Researcher: An exposed tyrosine sits on a helix at this site, on a Ribosomal protein/NADH dehydrogenase domain-containing protein from Umbelopsis.

The target sequence is: MSTQKILSRLQSGLGAAKLSPNITKISVSLATKGKNECAGARHFIKEDLPGVQYNNPAVEYEIIKSPEAAVKPVLTVSFADQSTKTIDLARQQSSSICKQLLEIAA

The starting 94-residue minibinder is: HHGKFSKKEKEEIKKQLRKDLQVLLDWFELIIMPIIDATKNLKSLIKKLEAGEAESEEKAIQDIINTIDLLFRLRVVAKNYEKIIESYIEDLNQ

The predicted pose of the binder on its target:
């Protein structure tokens, strides 16, 4: 992949949006073994999360892995007032995860 | 028995962790490429300004500012991925 394609993905890909300044942390949890339920979450972490980080460098990021196959993948958004919102990541495509994140964090 | 994973289950968990780690390392390497290129561009822009060879000083200064911002953002991404990679390595050692 060329430098220009990498930069294009970071600057204008699916996760390339500035989130609300009230957001302090994004945490993604997933099972290390649950392939089908977590495939979208894995893709999001590897392919789309870099764009979110690039556009929101002040936000804290955390990845939580569980060896338990029954653990369902969840994305948790933390706000400055210490409230949280969650997105169920099970069986979702990465693009849908990105859209939901942008809706919650707008 | 008591919530411990079998030998086969542990091997499958580690296999998945290695697959995920390899993809993360490949992506981390890809992030390094634009950092190197931006650093070279920054050095070139500074040399042109020092030599009085810039076609427009205003544009060159703006390009320097934009390149520094780009480098900052890329380094944040790289640092966060380094933390993720370390976490995978720690899990593999268990």
């Amino acid at each position: 992949m060329s430098t220009q394609k990498i930069l294009s993905r970071l600057q204008s890909g699916l996760g390339a949006a500035k989130l609300s300044p009230n957001i302090t942390k994004i945490s993604v949890s997933l099972a290390t073994k649950g392939k089908n339920e977590c495939a979208g979450a894995r893709h999001f972490i590897k392919e789309d999360l870099p764009g979110v980080q690039y556009n929101n460098p002040a936000v804290e990021y955390e990845i939580i892995k569980s060896p338990e196959a029954a653990v369902k993948p969840v994305l948790t958004v933390s706000f400055a007032d210490q409230s949280t919102k969650t997105i169920d990541l099970a069986r979702q495509q990465s693009s849908s995860i990105c859209k939901q994140l942008l809706e919650i964090a707008a | 028995h008591h919530g411990k994973f079998s030998k086969k289950e542990k091997e499958e968990i580690k296999k998945q962790l290695r697959k995920d780690l390899q993809v993360l390392l490949d992506w981390f390497e890809l992030i390094i490429m634009p950092i190197i290129d931006a650093t070279k561009n920054l050095k070139s822009l500074i040399k042109k300004l020092e030599a009085g060879e810039a076609e427009s000083e205003e544009k060159a200064i703006q390009d320097i500012i934009n390149t520094i911002d780009l480098l900052f953002r890329l380094r944040v991404v790289a640092k966060n991925y380094e933390k993720i990679i370390e976490s995978y390595i720690e899990d593999l050692n268990q």

How do they meet?

Modeller: Every structure and binding effect here is computed, and none is measured. That tyrosine, target Y54, lies against the binder's second helix, which continues past target P57, I63 and K65. The binder's first helix runs from target P67 and T32 to T3, I6 and L7.

Researcher: Take that binder as the template. True or false: L30Q/D91E binds less tightly.

Modeller: True, it is predicted to bind far less tightly, with no reliable pose. L30 in the first helix covers target M1 and I6, while D91 in the second pairs with target K65. Glutamate keeps that charge, so the polar glutamine is the likelier culprit, though this design changes both.

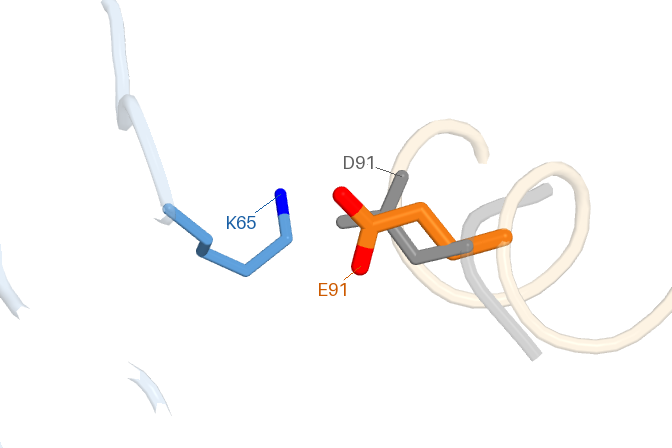
D91E beside target K65, with the old side chain gray, the new one orange and target residues blue. In every panel, a dashed line is a polar contact in that particular model; the discussion ignores those that don't recur across predictions.

Researcher: Does F5I/D20S damage the interface?

Modeller: Yes, predicted binding suffers badly, and no dependable pose emerges. F5, in the binder's opening loop, rests on target P67, and D20 in the first helix forms a salt bridge with target R42. Losing either the ring or the charge could be responsible.

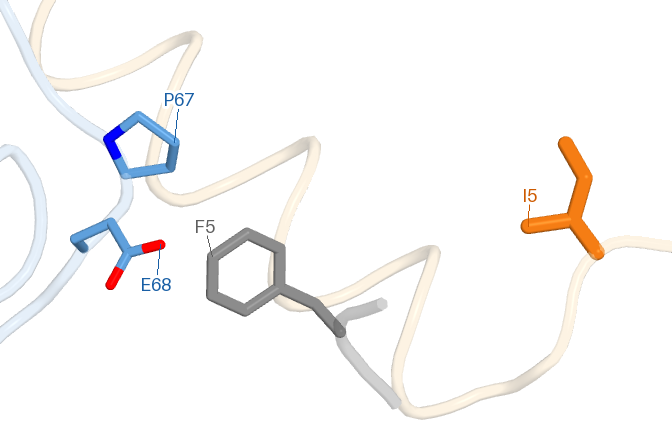
F5I with target P67 and E68.

Researcher: Does P34L/D91E bind less or more avidly?

Modeller: More avidly, by prediction, and it becomes the template. P34 touches target T3, I6 and L7; leucine keeps T3 and L7, and binder I31 reaches I6 as the pose shifts. E91 retains the bridge to target K65 and adds contact with T32. Replacing proline may steady the first helix, but neither mutation is tested alone.

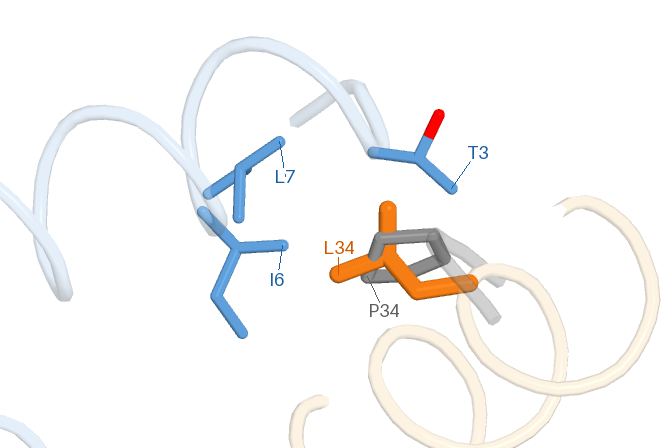
P34L with target T3, I6 and L7.

Researcher: What's the binding outcome of W27K/I31R?

Modeller: A large predicted reduction, leaving no trustworthy pose. In the first helix, W27 lies against target M1, I6 and R9, and I31 against I6. Two positive charges probably suit this largely nonpolar patch poorly, especially beside an arginine.

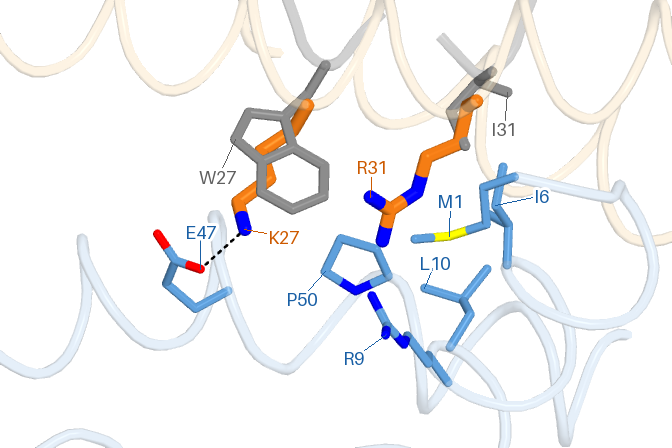
W27K/I31R among target M1, I6, R9, L10, E47 and P50.

Researcher: True or false: K40E/F72E binds less tightly than the template.

Modeller: True, the model has it binding less tightly. Position 40 makes no lasting target contact with either residue. F72, in the second helix, leans on target P57, and glutamate gives that up, while binder R73 also leaves P57. Lost cover on the proline is a plausible cause.

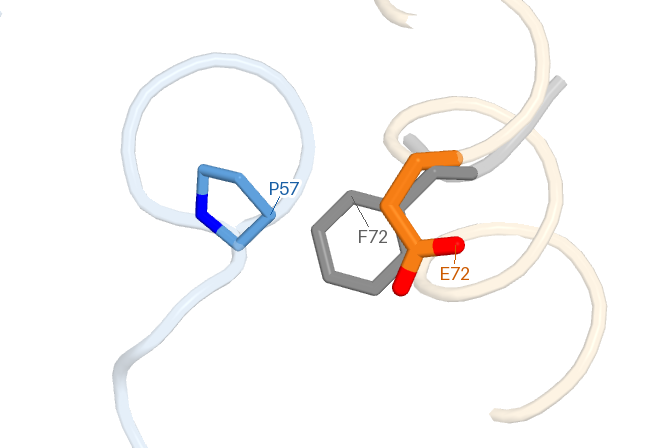
F72E near target P57.

Researcher: Does L24Q harm the interface?

Modeller: No, it likely benefits binding, and it is the new template. L24, in the first helix, presses on target K46, whereas glutamine only grazes I45 and I63. The binder shifts: W27 leaves target M1 and I6, but F5 and I13 regain target P67, and Q16 regains T32. The benefit seems to come from this reseating.

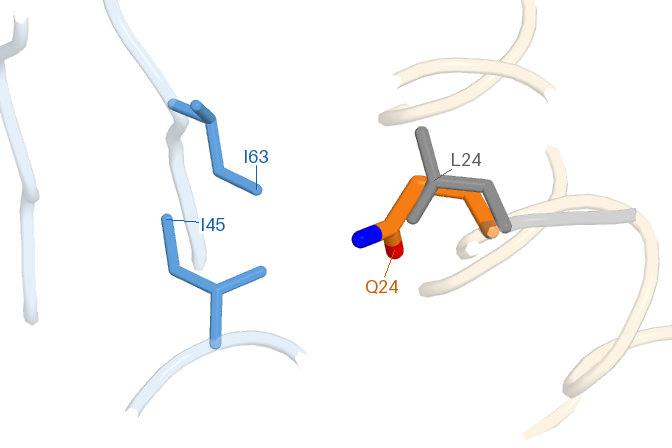
L24Q with target I45 and I63.

Researcher: Is E9A/Q24M a less or more avid binder?

Modeller: Much less avid, the prediction says. Alanine removes the first-helix salt bridge from E9 to target K33. Methionine rests on target K46 as leucine did, and the binder slips off target P67 and T32. A greasy residue at 24 may favor that seating, though the lost bridge could matter too.

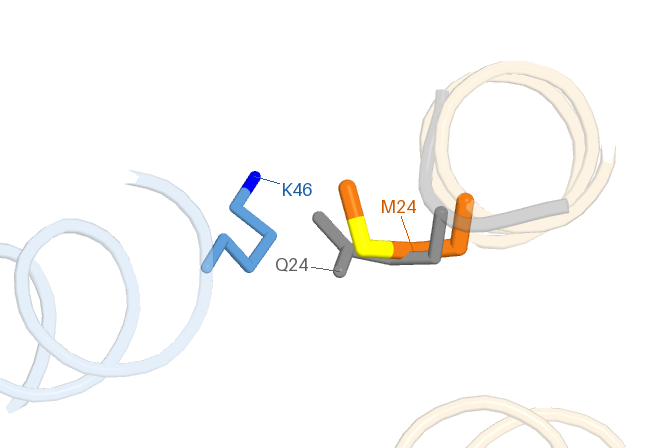
Q24M with target K46.

Researcher: What comes of L17K/Q24N?

Modeller: A steep drop in computed binding. L17, in the first helix, nestles against target T32 and K65; lysine holds neither, perhaps repelled by K65. N24 merely brushes target K65, and binder D20 loses its bridge to target R42.

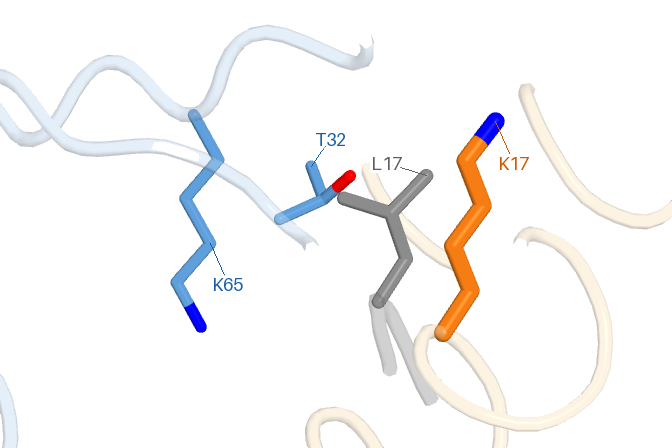
L17K with target T32 and K65.

Researcher: True or false: D20Y/V76Y weakens binding.

Modeller: True, and greatly so in the prediction. Y20 trades the bridge to target R42 for packing on T32, R42 and K65 and a hydrogen bond to T32's backbone. In the second helix, Y76 touches target P57 just as valine does. The added contacts may not repay the lost charge pair.

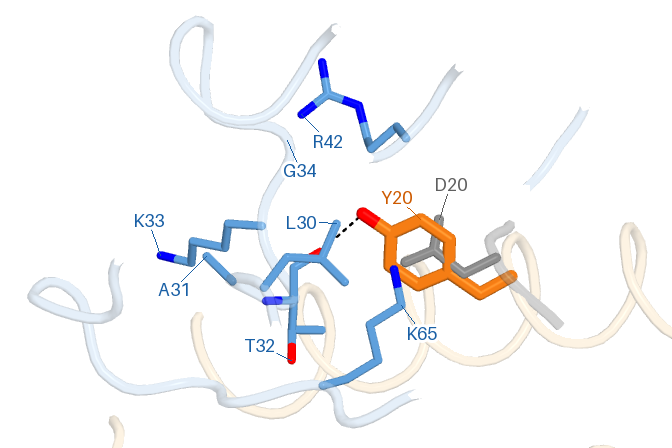
D20Y with target T32, R42, K65 and their neighbors.

Researcher: Would W27Q/L30W damage the interface?

Modeller: Yes, binding likely suffers severely. W27 now spans target R9, L10 and P50 and hydrogen-bonds to K46's backbone. Glutamine instead touches target I6 and hydrogen-bonds to R9. W30 spreads from target I6 onto S2 and T3, and the binder shifts off P67 and T32. Tryptophan at 30 apparently cannot stand in for tryptophan at 27.

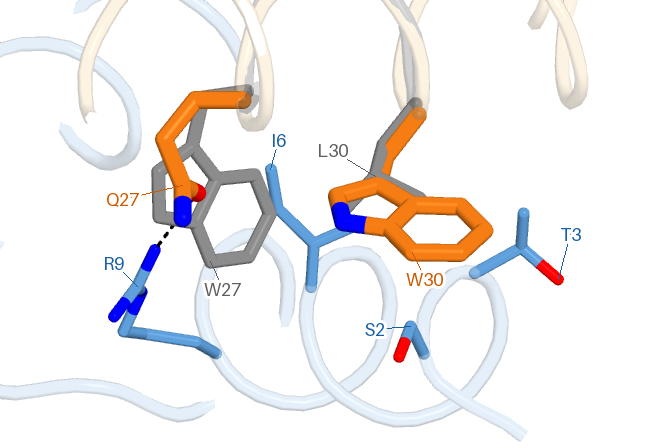
W27Q/L30W with target S2, T3, I6 and R9.

Researcher: Does L70F/I84M bind less or more avidly than the template?

Modeller: Less avidly, as modelled. Both sit in the second helix. F70 keeps leucine's partners, target L7 and Y54, but M84 abandons target I63 for K46, and the shifted binder loses P67 and T32. Branched isoleucine may fit against the target's strand better than flexible methionine.

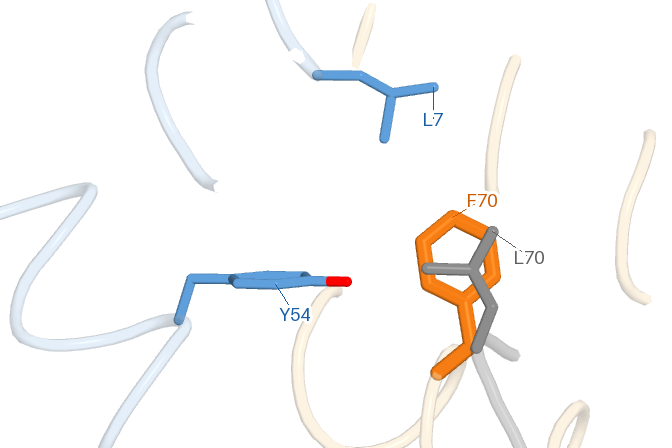
L70F with target L7 and Y54.

Researcher: What's the outcome for V76W/Y88D?

Modeller: A large reduction in predicted binding. W76 extends beyond target P57 to Q53, E60 and Y61, with hydrogen bonds to the backbone of P57 and V59. However, Y88, late in the second helix, covers target I63 and K65, while aspartate scarcely reaches K46. The pose moves off target P67 and T32, so one busier side chain does not ensure a better interface.

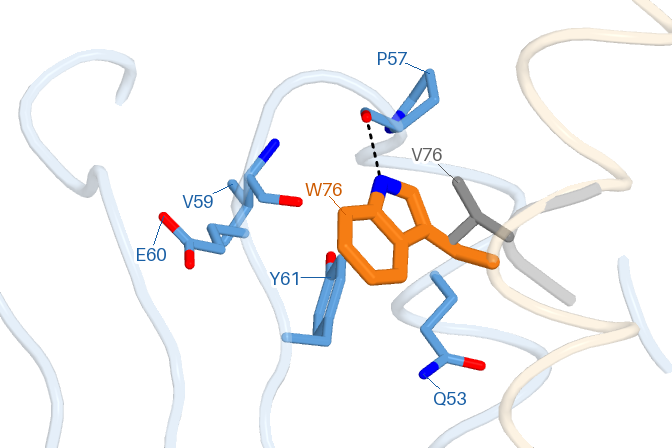
V76W with target Q53, P57, V59, E60 and Y61.

Researcher: True or false: F5E/L17I binds less tightly.

Modeller: True, far less tightly by computation. E5 lets go of target P67, and I17 of T32 and K65, as the binder shifts. Glutamate is a poor partner for proline, and isoleucine's branching may not reproduce leucine's fit.

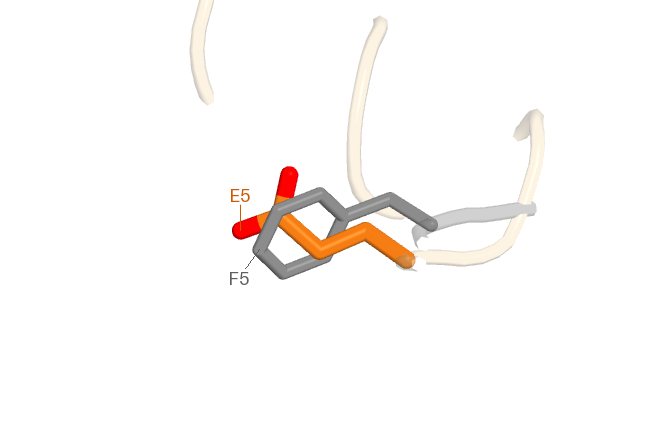
F5E on the binder, with no target residue close enough to draw.

Researcher: Does L17Y/Y81F hurt the interface?

Modeller: Yes, predicted binding falls sharply. Y17 still meets target T32 and K65, though binder I13 loses target P67. In the second helix, removing Y81's hydroxyl moves its contact from target Q53 to P50. These modest changes don't explain so large a loss.

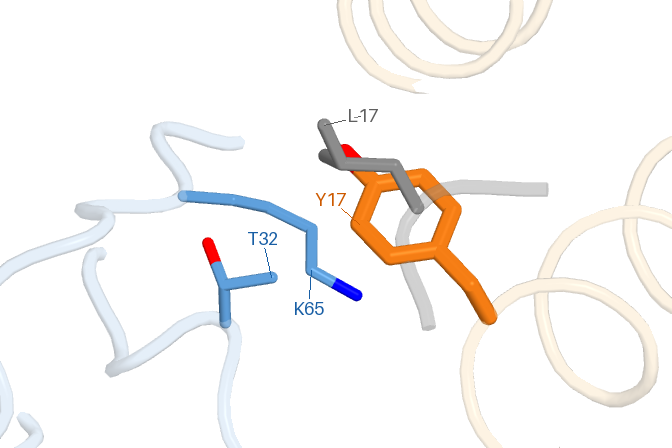
L17Y with target T32 and K65.

Researcher: Does Y88F bind less or more avidly?

Modeller: Far less avidly, according to the model. Without its hydroxyl, the ring leaves target I63 and K65 for K46, and binder D20 loses its bridge to target R42. The polar tip may help keep the ring beside K65, although no hydrogen bond is evident.

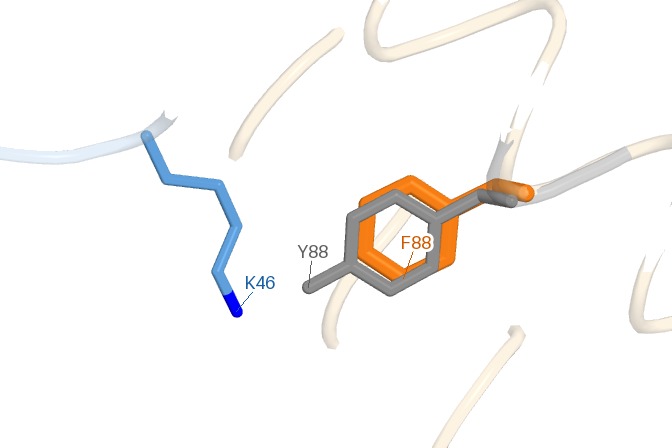
Y88F with target K46.

Researcher: What's the binding outcome of V76L/E91L?

Modeller: A predicted improvement, which makes it the template. L76 stays on target P57. E91 by now only rests against target K65, without a salt bridge, and leucine keeps that contact, plausibly suiting the lysine's hydrocarbon stem. Binder N80 gains target Y61 and a hydrogen bond to V59's backbone, and Q16 reaches target K33, though K83 loses its bridge to target E60. Either mutation could drive the gain.

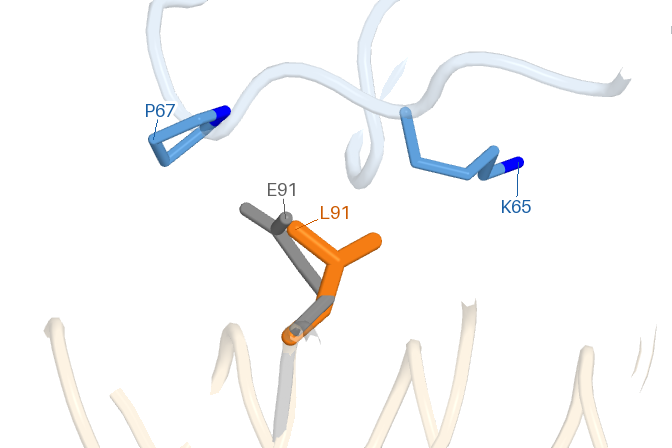
E91L with target K65 and P67.

Researcher: True or false: F5M binds less tightly than this template.

Modeller: False; predicted binding is roughly equal, so the template stays. Phenylalanine touches target P67 and E68, and methionine keeps P67. A long nonpolar side chain seems to suffice.

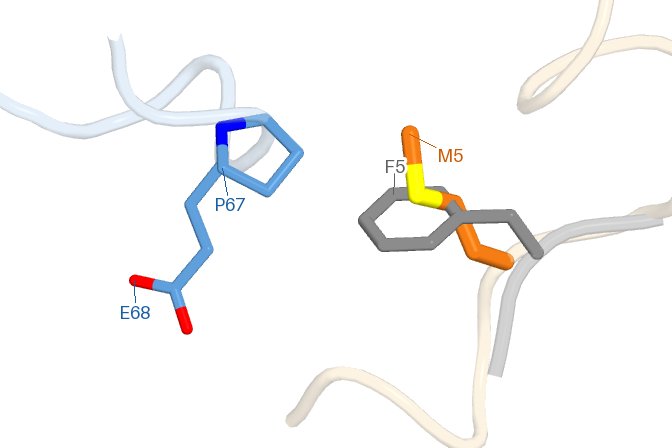
F5M with target P67 and E68.

Researcher: Does I84V damage the interface?

Modeller: Yes, binding likely suffers. Valine still touches target I63, but is one carbon shorter and may fill the space less snugly. Farther away, binder Q16 loses target K33.

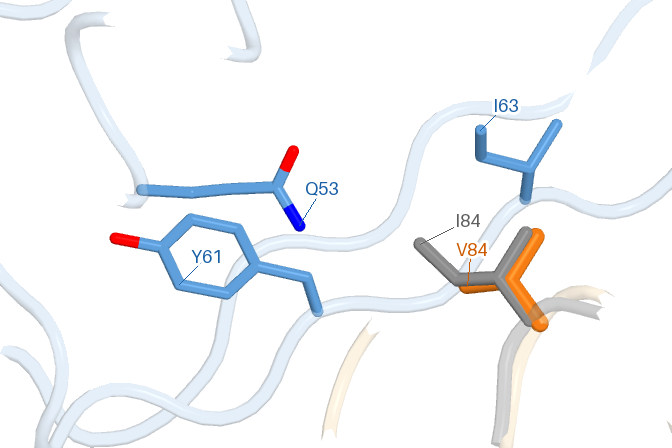
I84V with target Q53, Y61 and I63.

Researcher: Which design is best overall?

Modeller: The one carrying L24Q/P34L/V76L/D91L relative to the start. It is predicted to bind far better, with a confidently modelled interface.

Its sequence is: HHGKFSKKEKEEIKKQLRKDLQVQLDWFELIIMLIIDATKNLKSLIKKLEAGEAESEEKAIQDIINTIDLLFRLRLVAKNYEKIIESYIELLNQ

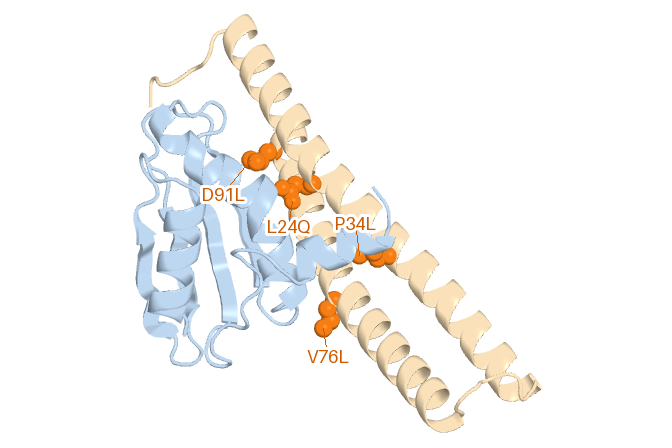
The final complex, target pale blue and binder pale orange, with side chains that differ from the start as orange spheres.

Researcher: What does this target want from a binder?

Modeller: The predictions favor holding both ends of the site at once. At one end, binder W27 covers target R9, L10 and P50, with leucines 30 and 34 on the patch around I6. At the other, phenylalanine or methionine at 5 meets target P67, L17 meets T32, and D20 supplies a negative charge near R42 and K65. Between them, glutamine at 24 is preferred to leucine.

Along the second helix, they favor leucines 70 and 74 beside target Y54, leucine 76 on P57, isoleucine 84 on I63, and tyrosine 88 with leucine 91 on K65. Binder R73 and N80 add hydrogen bonds to the target's backbone.

They disfavor removing the hydroxyl at 88 or shortening 84. On the less certain evidence of paired mutations, they also disfavor charges on the nonpolar contacts, replacing L17, D20 or W27, and added bulk accompanied by a slide away from target P67 and T32.